The target was a DUF4312 family protein from Nocardiopsis: MAAVELTVEVSGSGPTRERAFAAAMAQVQARVRDRVAGVPIRIEPRDIALVRATEERRTERFLGLFLPRTRSDFALVVSVTVHVTAFRLDDVEFAVSDEHLSPIQRLLHLR

The starting nanobody, numbered sequentially along its chain, was: DVQLQASGGGSVQAGGSLRLSCVASQNISDFLIVGWYRQVPGSQRERVALIFESYINYAGSVEGRFTISRDNAKNSIYLQMNNLKPEDSAVYYCRANGGEIYWGQGTQVTVSS

Structure prediction before any mutation:
């Protein structure tokens, strides 16, 4: 197993600050996967820092009527420093087998 | 220009409890992320708990034992630490992040077995 520390920048948006943050944090795994050799099996955030936060407000009219509403779109950019433990597959030898699905597996998978 | 004053550290026996407080010199509602970090000598500072709106995130080693909260009316961030273990011994720092990052001075927590 190999361990590495790296910093990734992730972004997200949504109708609330919380949704935007959750969307940004959901990108961490993908960004880590793109940067490390092997298969990440543990990604531990060591630091989370806000890089940029914006709120765009707009006025909407419901069905062209006279009831204007204010809507907000939030966007966040977050810097996450992670400690990653990855499993390297370079030295693993895979056994070759004839794989037959059981009758139940065939039903569930519908090949 | 933002000052964070942390307090509440001390010595306690394993299994005991402590409550840390951090008071900000400015309105903490201006900071989107607030939280607590800790540092053992010779190691890097690590996240203990963070708050972003209603979203709360704990380090796995403290989940279920520690509770973070904020009180915007008192400009304060709290960390209730229950069932303390010797590995929780560290200097604890509060942090506020809105566009800049501000750190409090540390408060020492020592847990004896």
């Amino acid at each position: 197993m190999a361990a590495v520390e790296l910093t990734v920048e992730v972004s997200g948006s949504g109708p609330t600050r919380e949704r935007a943050f959750a969307a940004a944090m959901a990108q961490v795994q993908a960004r880590v996967r793109d940067r490390v050799a092997g298969v990440p099996i543990r990604i531990e955030p060591r630091d989370i820092a806000l890089v940029r936060a914006t709120e765009e407000r707009r006025t909407e009219r419901f069905l062209g009527l006279f009831l204007p509403r204010t809507r907000s779109d939030f966007a966040l950019v977050v810097s996450v420093t992670v400690h990653v433990t990855a499993f390297r597959l370079d030295d693993v030898e895979f056994a070759v087998s004839d794989e037959h699905l059981s009758p139940i597996q065939r039903l569930l998978h519908l090949r | 220009d933002v000052q964070l004053q942390a307090s509440g550290g001390g010595s306690v026996q394993a299994g005991g409890s402590l409550r840390l407080s951090c008071v900000a010199s400015q309105n903490i509602s201006d900071f989107l992320i607030v939280g607590w970090y800790r540092q053992v000598p010779g190691s890097q500072r690590e996240r203990v708990a963070l708050i972003f709106e209603s979203y709360i995130n704990y380090a796995g080693s403290v989940e279920g034992r520690f509770t973070i909260s904020r009180d915007n009316a008192k400009n304060s961030i709290y960390l209730q630490m229950n069932n303390l273990k010797p590995e929780d011994s560290a200097v604890y720092y509060c942090r506020a992040n809105g566009g800049e990052i501000y750190w409090g001075q540390g408060t020492q927590v020592t847990v004896s077995s």

All structures and binding outcomes here are computed predictions, with no affinity measurements behind them.

The first step, G98N in CDR3, improved the modelled interface and became the incumbent. Like the glycine, the asparagine only grazed target L50. The gains came elsewhere: binder I33 settled against target A49, and framework R47 lay against target R46 and hydrogen-bonded to its backbone. The effect was probably indirect, perhaps through a change in how the loop sat.

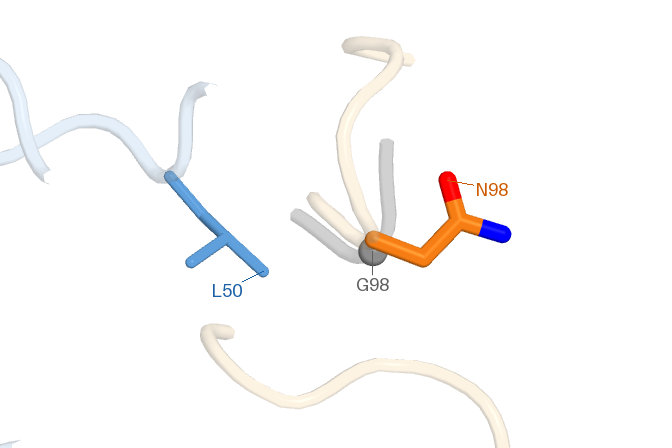
G98N beside target L50, with the old residue in gray, the new one in orange and the target in blue. Here and below, any dashes link polar atoms that lie close in one sampled model; the text counts only contacts that most of the models share.

N97R, next door, was predicted to bind far worse. The asparagine had rested on target L50 and hydrogen-bonded to its backbone, whereas the arginine variant could not be placed reliably. A long, charged side chain may have been a poor fit so close to the target strand.

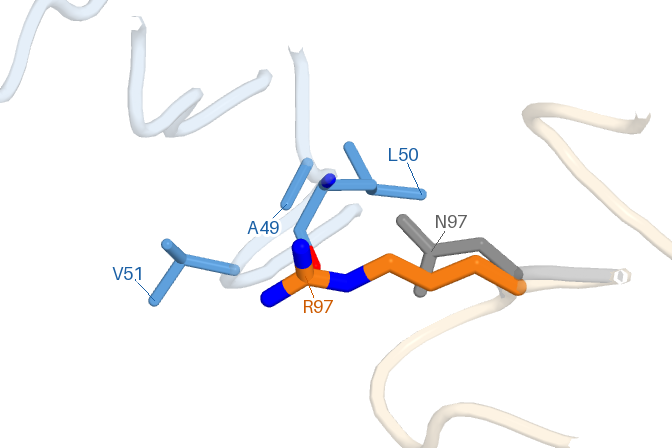
N97R laid onto the earlier design's pose, with target A49, L50 and V51.

With N97D, predicted binding was weaker. Aspartate kept both the backbone hydrogen bond and the packing at target L50, but binder L32 parted from target R17, binder I33 left target A49, and binder R47 lost its bond to the target R46 backbone. Since the shape had hardly changed, the added charge or the missing amide donor was the likely cause.

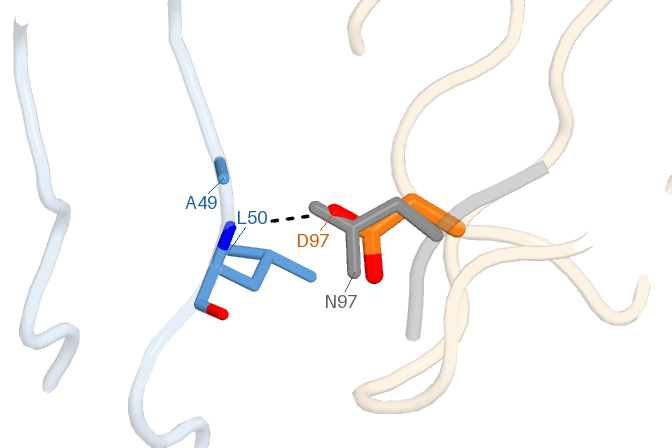
N97D with target A49 and L50.

The modelled interface deteriorated with Y55V in CDR2. The tyrosine had leaned on target F21, while valine merely brushed target E18, suggesting that it lacked the reach to cover the aromatic ring. Binder L32 and I33 again lost target R17 and A49, respectively, and binder R47 now bonded to the target R46 backbone through its own main chain.

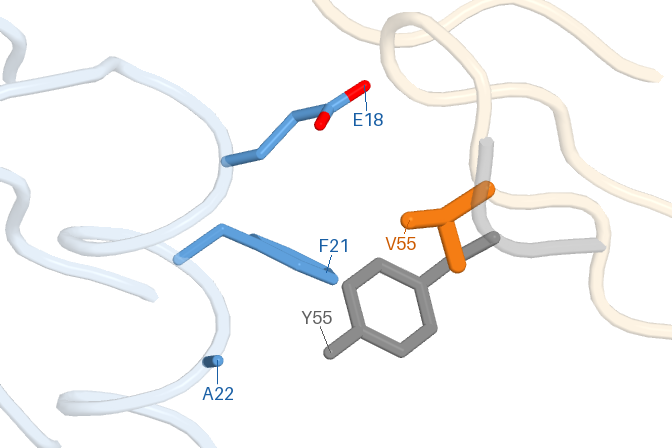
Y55V with target E18, F21 and A22.

L32A in CDR1 also weakened predicted binding. Leucine had spanned target R17 and L50, and alanine kept only a glancing contact with that L50. The trimmed side chain presumably left nonpolar surface uncovered.

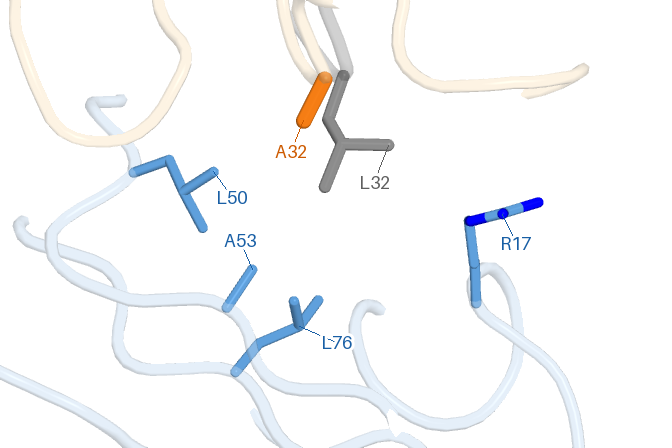
L32A with target R17, L50, A53 and L76.

Predicted binding fell sharply with R95F in CDR3. The arginine had formed a salt bridge with target D47 and a hydrogen bond to the backbone of target I48. A phenyl ring can supply neither, and no dependable model of the complex emerged.

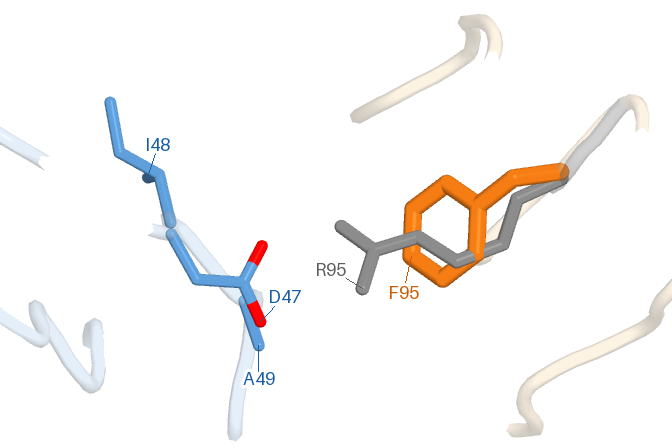
R95F superposed on the earlier design's pose, with target D47, I48 and A49.

R95S was likewise predicted to bind far worse, and its position on the target was uncertain. Serine is polar, but it is uncharged and probably too short to replace the arginine's bonds to target D47 and I48. Crowding by a ring therefore could not be the whole explanation at this position.

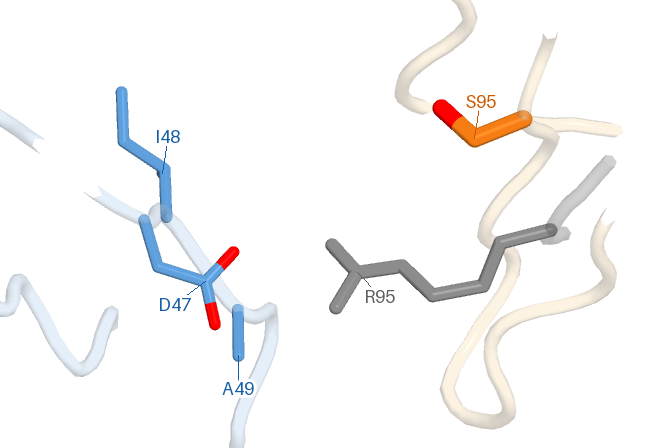
R95S with target D47, I48 and A49.

At the next step, I101E in CDR3, predicted binding became much weaker. Isoleucine had scarcely reached target A49, yet the glutamate variant had no convincing docked arrangement. So faint a contact did not explain so large a loss.

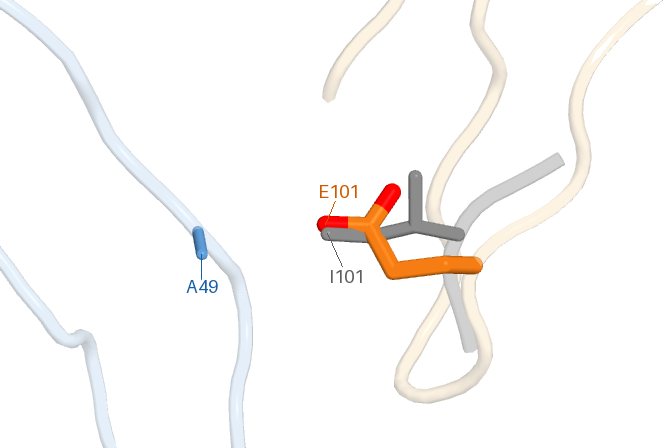
I101E with target A49.

Y55W strengthened predicted binding and joined G98N in the incumbent. Tryptophan retained the tyrosine's contact with target F21 and extended to target I48, bridging a helix and a strand. Taken with the valine result, this suggested that the position rewarded a broad aromatic face able to cover more of the hydrophobic patch.

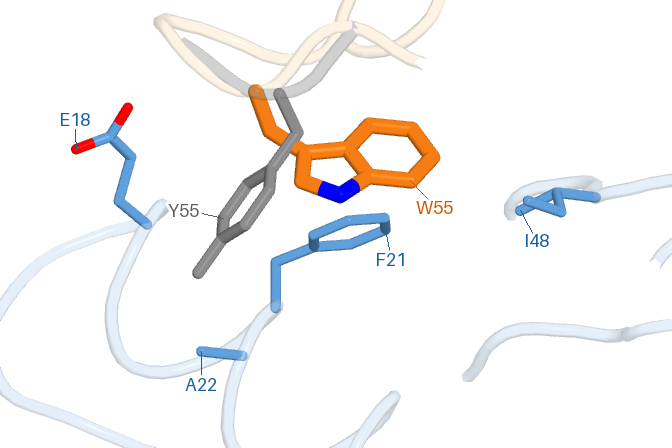
Y55W with target E18, F21, A22 and I48.

F52D in CDR2 was predicted to bind much worse than the new incumbent. Phenylalanine had nestled among target R17, F21 and L76, and with aspartate the complex could not be modelled with confidence. Any attraction to that arginine apparently failed to make up for exchanging a ring for a charge beside nonpolar residues.

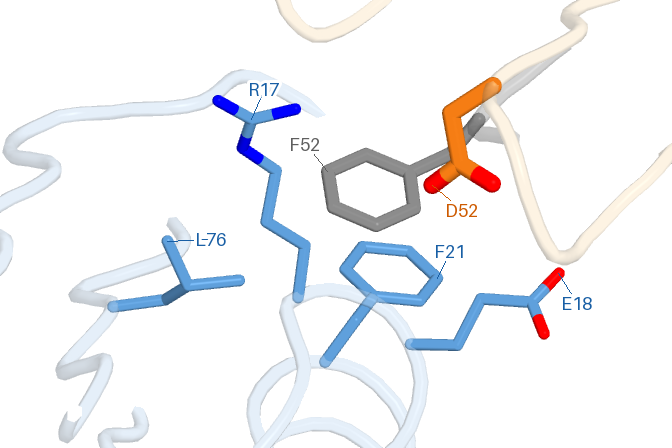
F52D laid onto the earlier design's pose, with target R17, E18, F21 and L76.

With F52W the modelled interface deteriorated markedly. The indole still met target F21 and L76, but both it and binder L32 lacked the earlier contact with target R17, and binder E53 came close to the like-charged target E18. Aromatic character alone seemed insufficient, as the larger ring probably disturbed its neighbours.

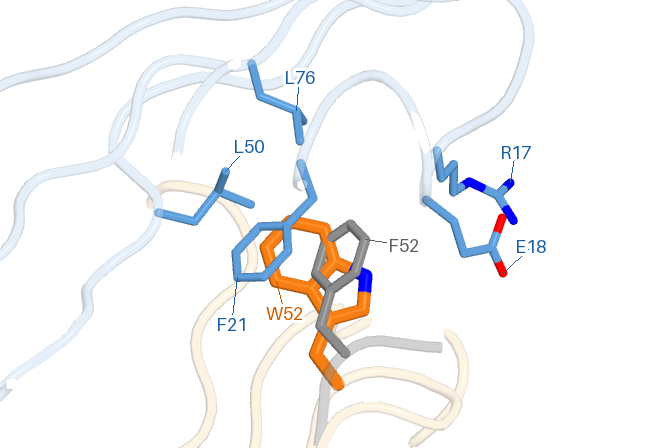
F52W with target R17, E18, F21, L50 and L76.

The adjacent edit E53L gave weaker predicted binding. Leucine lay against target R17 and E18 but could not keep the glutamate's salt bridge to R17. Binder S54 also lost its hydrogen bond to target E18, and binder F52 traded target R17 for I48 and V78. The added nonpolar contact apparently did not repay the lost polar links to the helix.

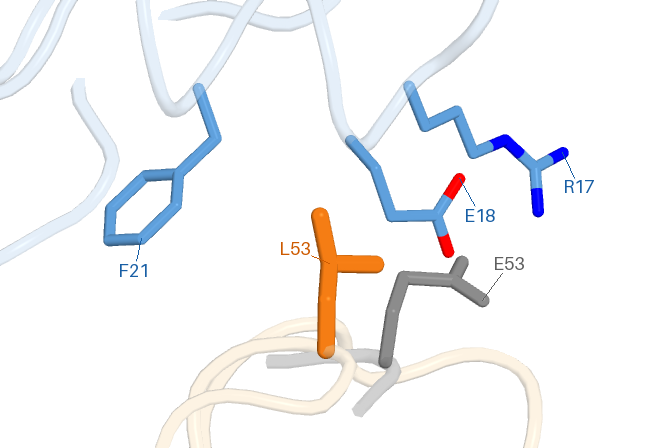
E53L with target R17, E18 and F21.

Back in CDR3, N97L was predicted to bind far worse, with no trustworthy placement on the target. Leucine is close to asparagine in size, but its side chain cannot hydrogen-bond to the backbone of target L50. Alongside arginine and aspartate, it pointed to a need for something compact, polar and neutral.

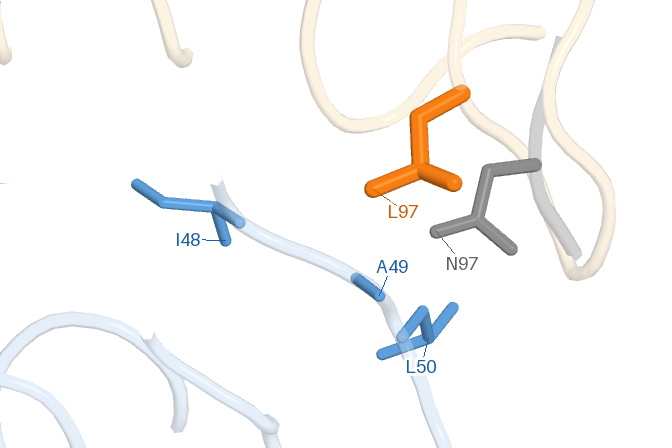
N97L with target I48, A49 and L50.

F52R greatly weakened predicted binding. The ring that had fitted among target R17, F21 and L76 was gone, and the binding mode was left unresolved. Arginine would have brought positive charge close to target R17, though the losses with either charge and with a larger ring argued more broadly for a close-fitting nonpolar site.

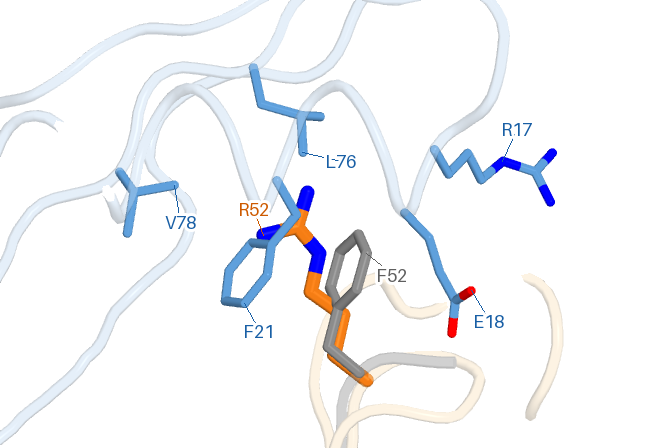
F52R superposed on the earlier design's pose, with target R17, E18, F21, L76 and V78.

The modelled interface worsened with G99M in CDR3. Glycine had only skimmed target L50 and V51, while methionine reached along the chain to target R52 and A53, and binder L32 lost target R17. The new packing may have come at the price of a shifted binder or a loop shape that glycine adopts more easily.

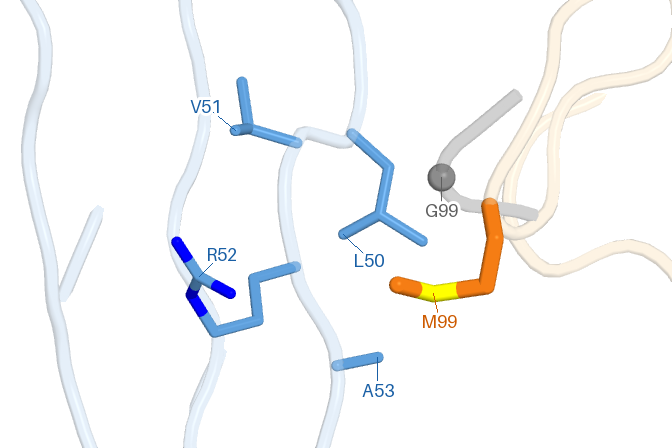
G99M with target L50, V51, R52 and A53.

R95H left predicted binding far weaker and yielded no reliable complex. Histidine is shorter than arginine and mostly neutral at physiological pH, so it was unlikely to preserve the salt bridge to target D47 together with the bond to the target I48 backbone. As with phenylalanine and serine, the missing charge and reach seemed to matter.

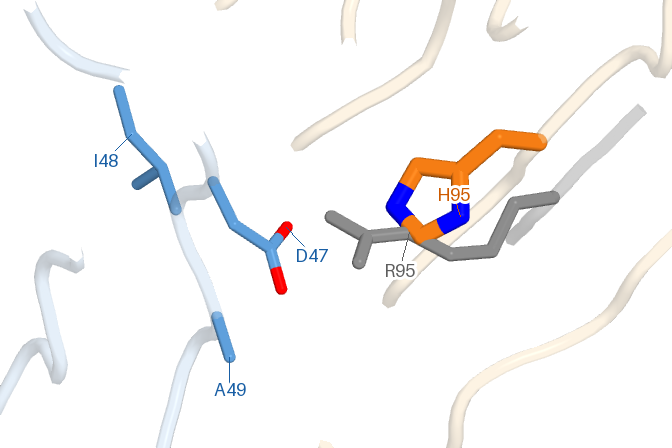
R95H with target D47, I48 and A49.

L50W, in the binder's CDR2, made the modelled interface deteriorate severely. Leucine had touched target I48; tryptophan kept that contact and added target F21, while binder I33 also gained target I48. These contacts did not account for the outcome, although strain from fitting another bulky ring near binder F52 and W55 was one possibility.

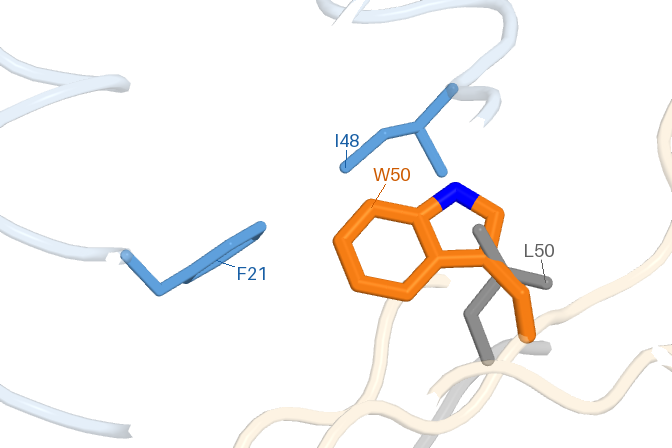
Binder L50W with target F21 and I48.

I33L in CDR1 was predicted to bind better and was carried into the incumbent. Isoleucine had sat against target L50, whereas leucine lay on target I48 and A49. The two have the same size, so moving the branch one carbon outward probably gave a better fit to the strand.

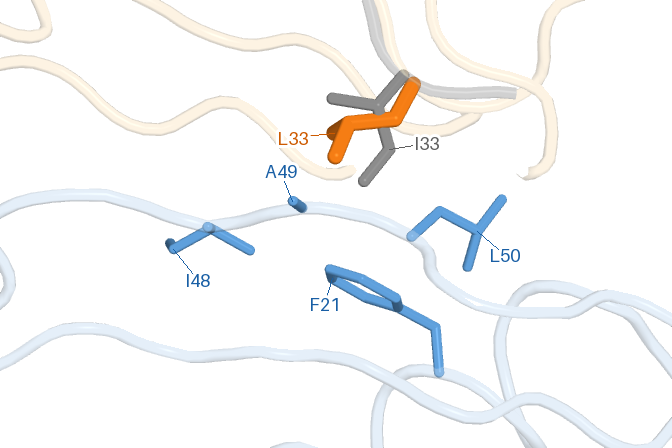
I33L with target F21, I48, A49 and L50.

The best design overall was I33L/Y55W/G98N, which had a confidently modelled interface and was predicted to bind far better than the start: DVQLQASGGGSVQAGGSLRLSCVASQNISDFLLVGWYRQVPGSQRERVALIFESWINYAGSVEGRFTISRDNAKNSIYLQMNNLKPEDSAVYYCRANNGEIYWGQGTQVTVSS

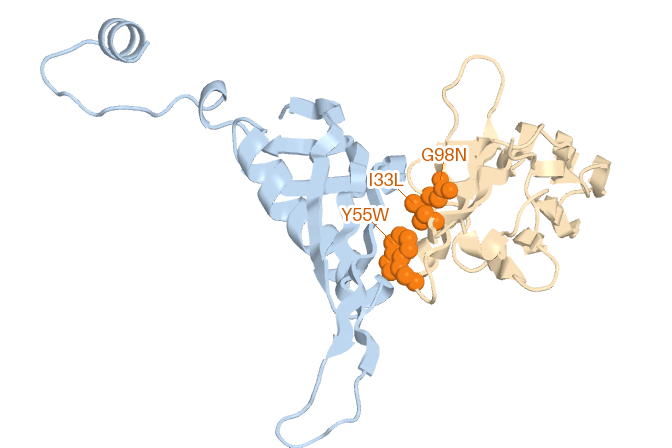
The whole final complex, with the target in pale blue, the binder in pale orange and the I33L/Y55W/G98N side chains as orange spheres.

The predictions favored a binder that held the target's D47 to L50 strand through specific polar contacts. That meant arginine at binder position 95, for target D47 and the I48 backbone, and a small neutral amide at 97, for the target L50 backbone. At the target helix they favored glutamate at binder position 53, paired with target R17. In the final model, binder Y37, S54 and R47 also hydrogen-bonded to target D47, E18 and the P45 backbone, respectively, though none of them was edited.

Over the nonpolar surface formed by target F21, I48, L50 and L76, the preferred binder residues were phenylalanine at 52, tryptophan at 55, and leucine at 32, 33 and 50. At the CDR3 margin, the models preferred N98, G99 and I101 despite their slight direct contact. They disfavored replacing binder R95 or N97, removing the acid at 53, shrinking 32 or 55, putting charge at 52 or an acid at 101, and adding bulk at 50, 52 or 99. Extra contact alone was no guarantee of stronger predicted binding, which seemed to depend on each side chain fitting its site without displacing the interactions around it.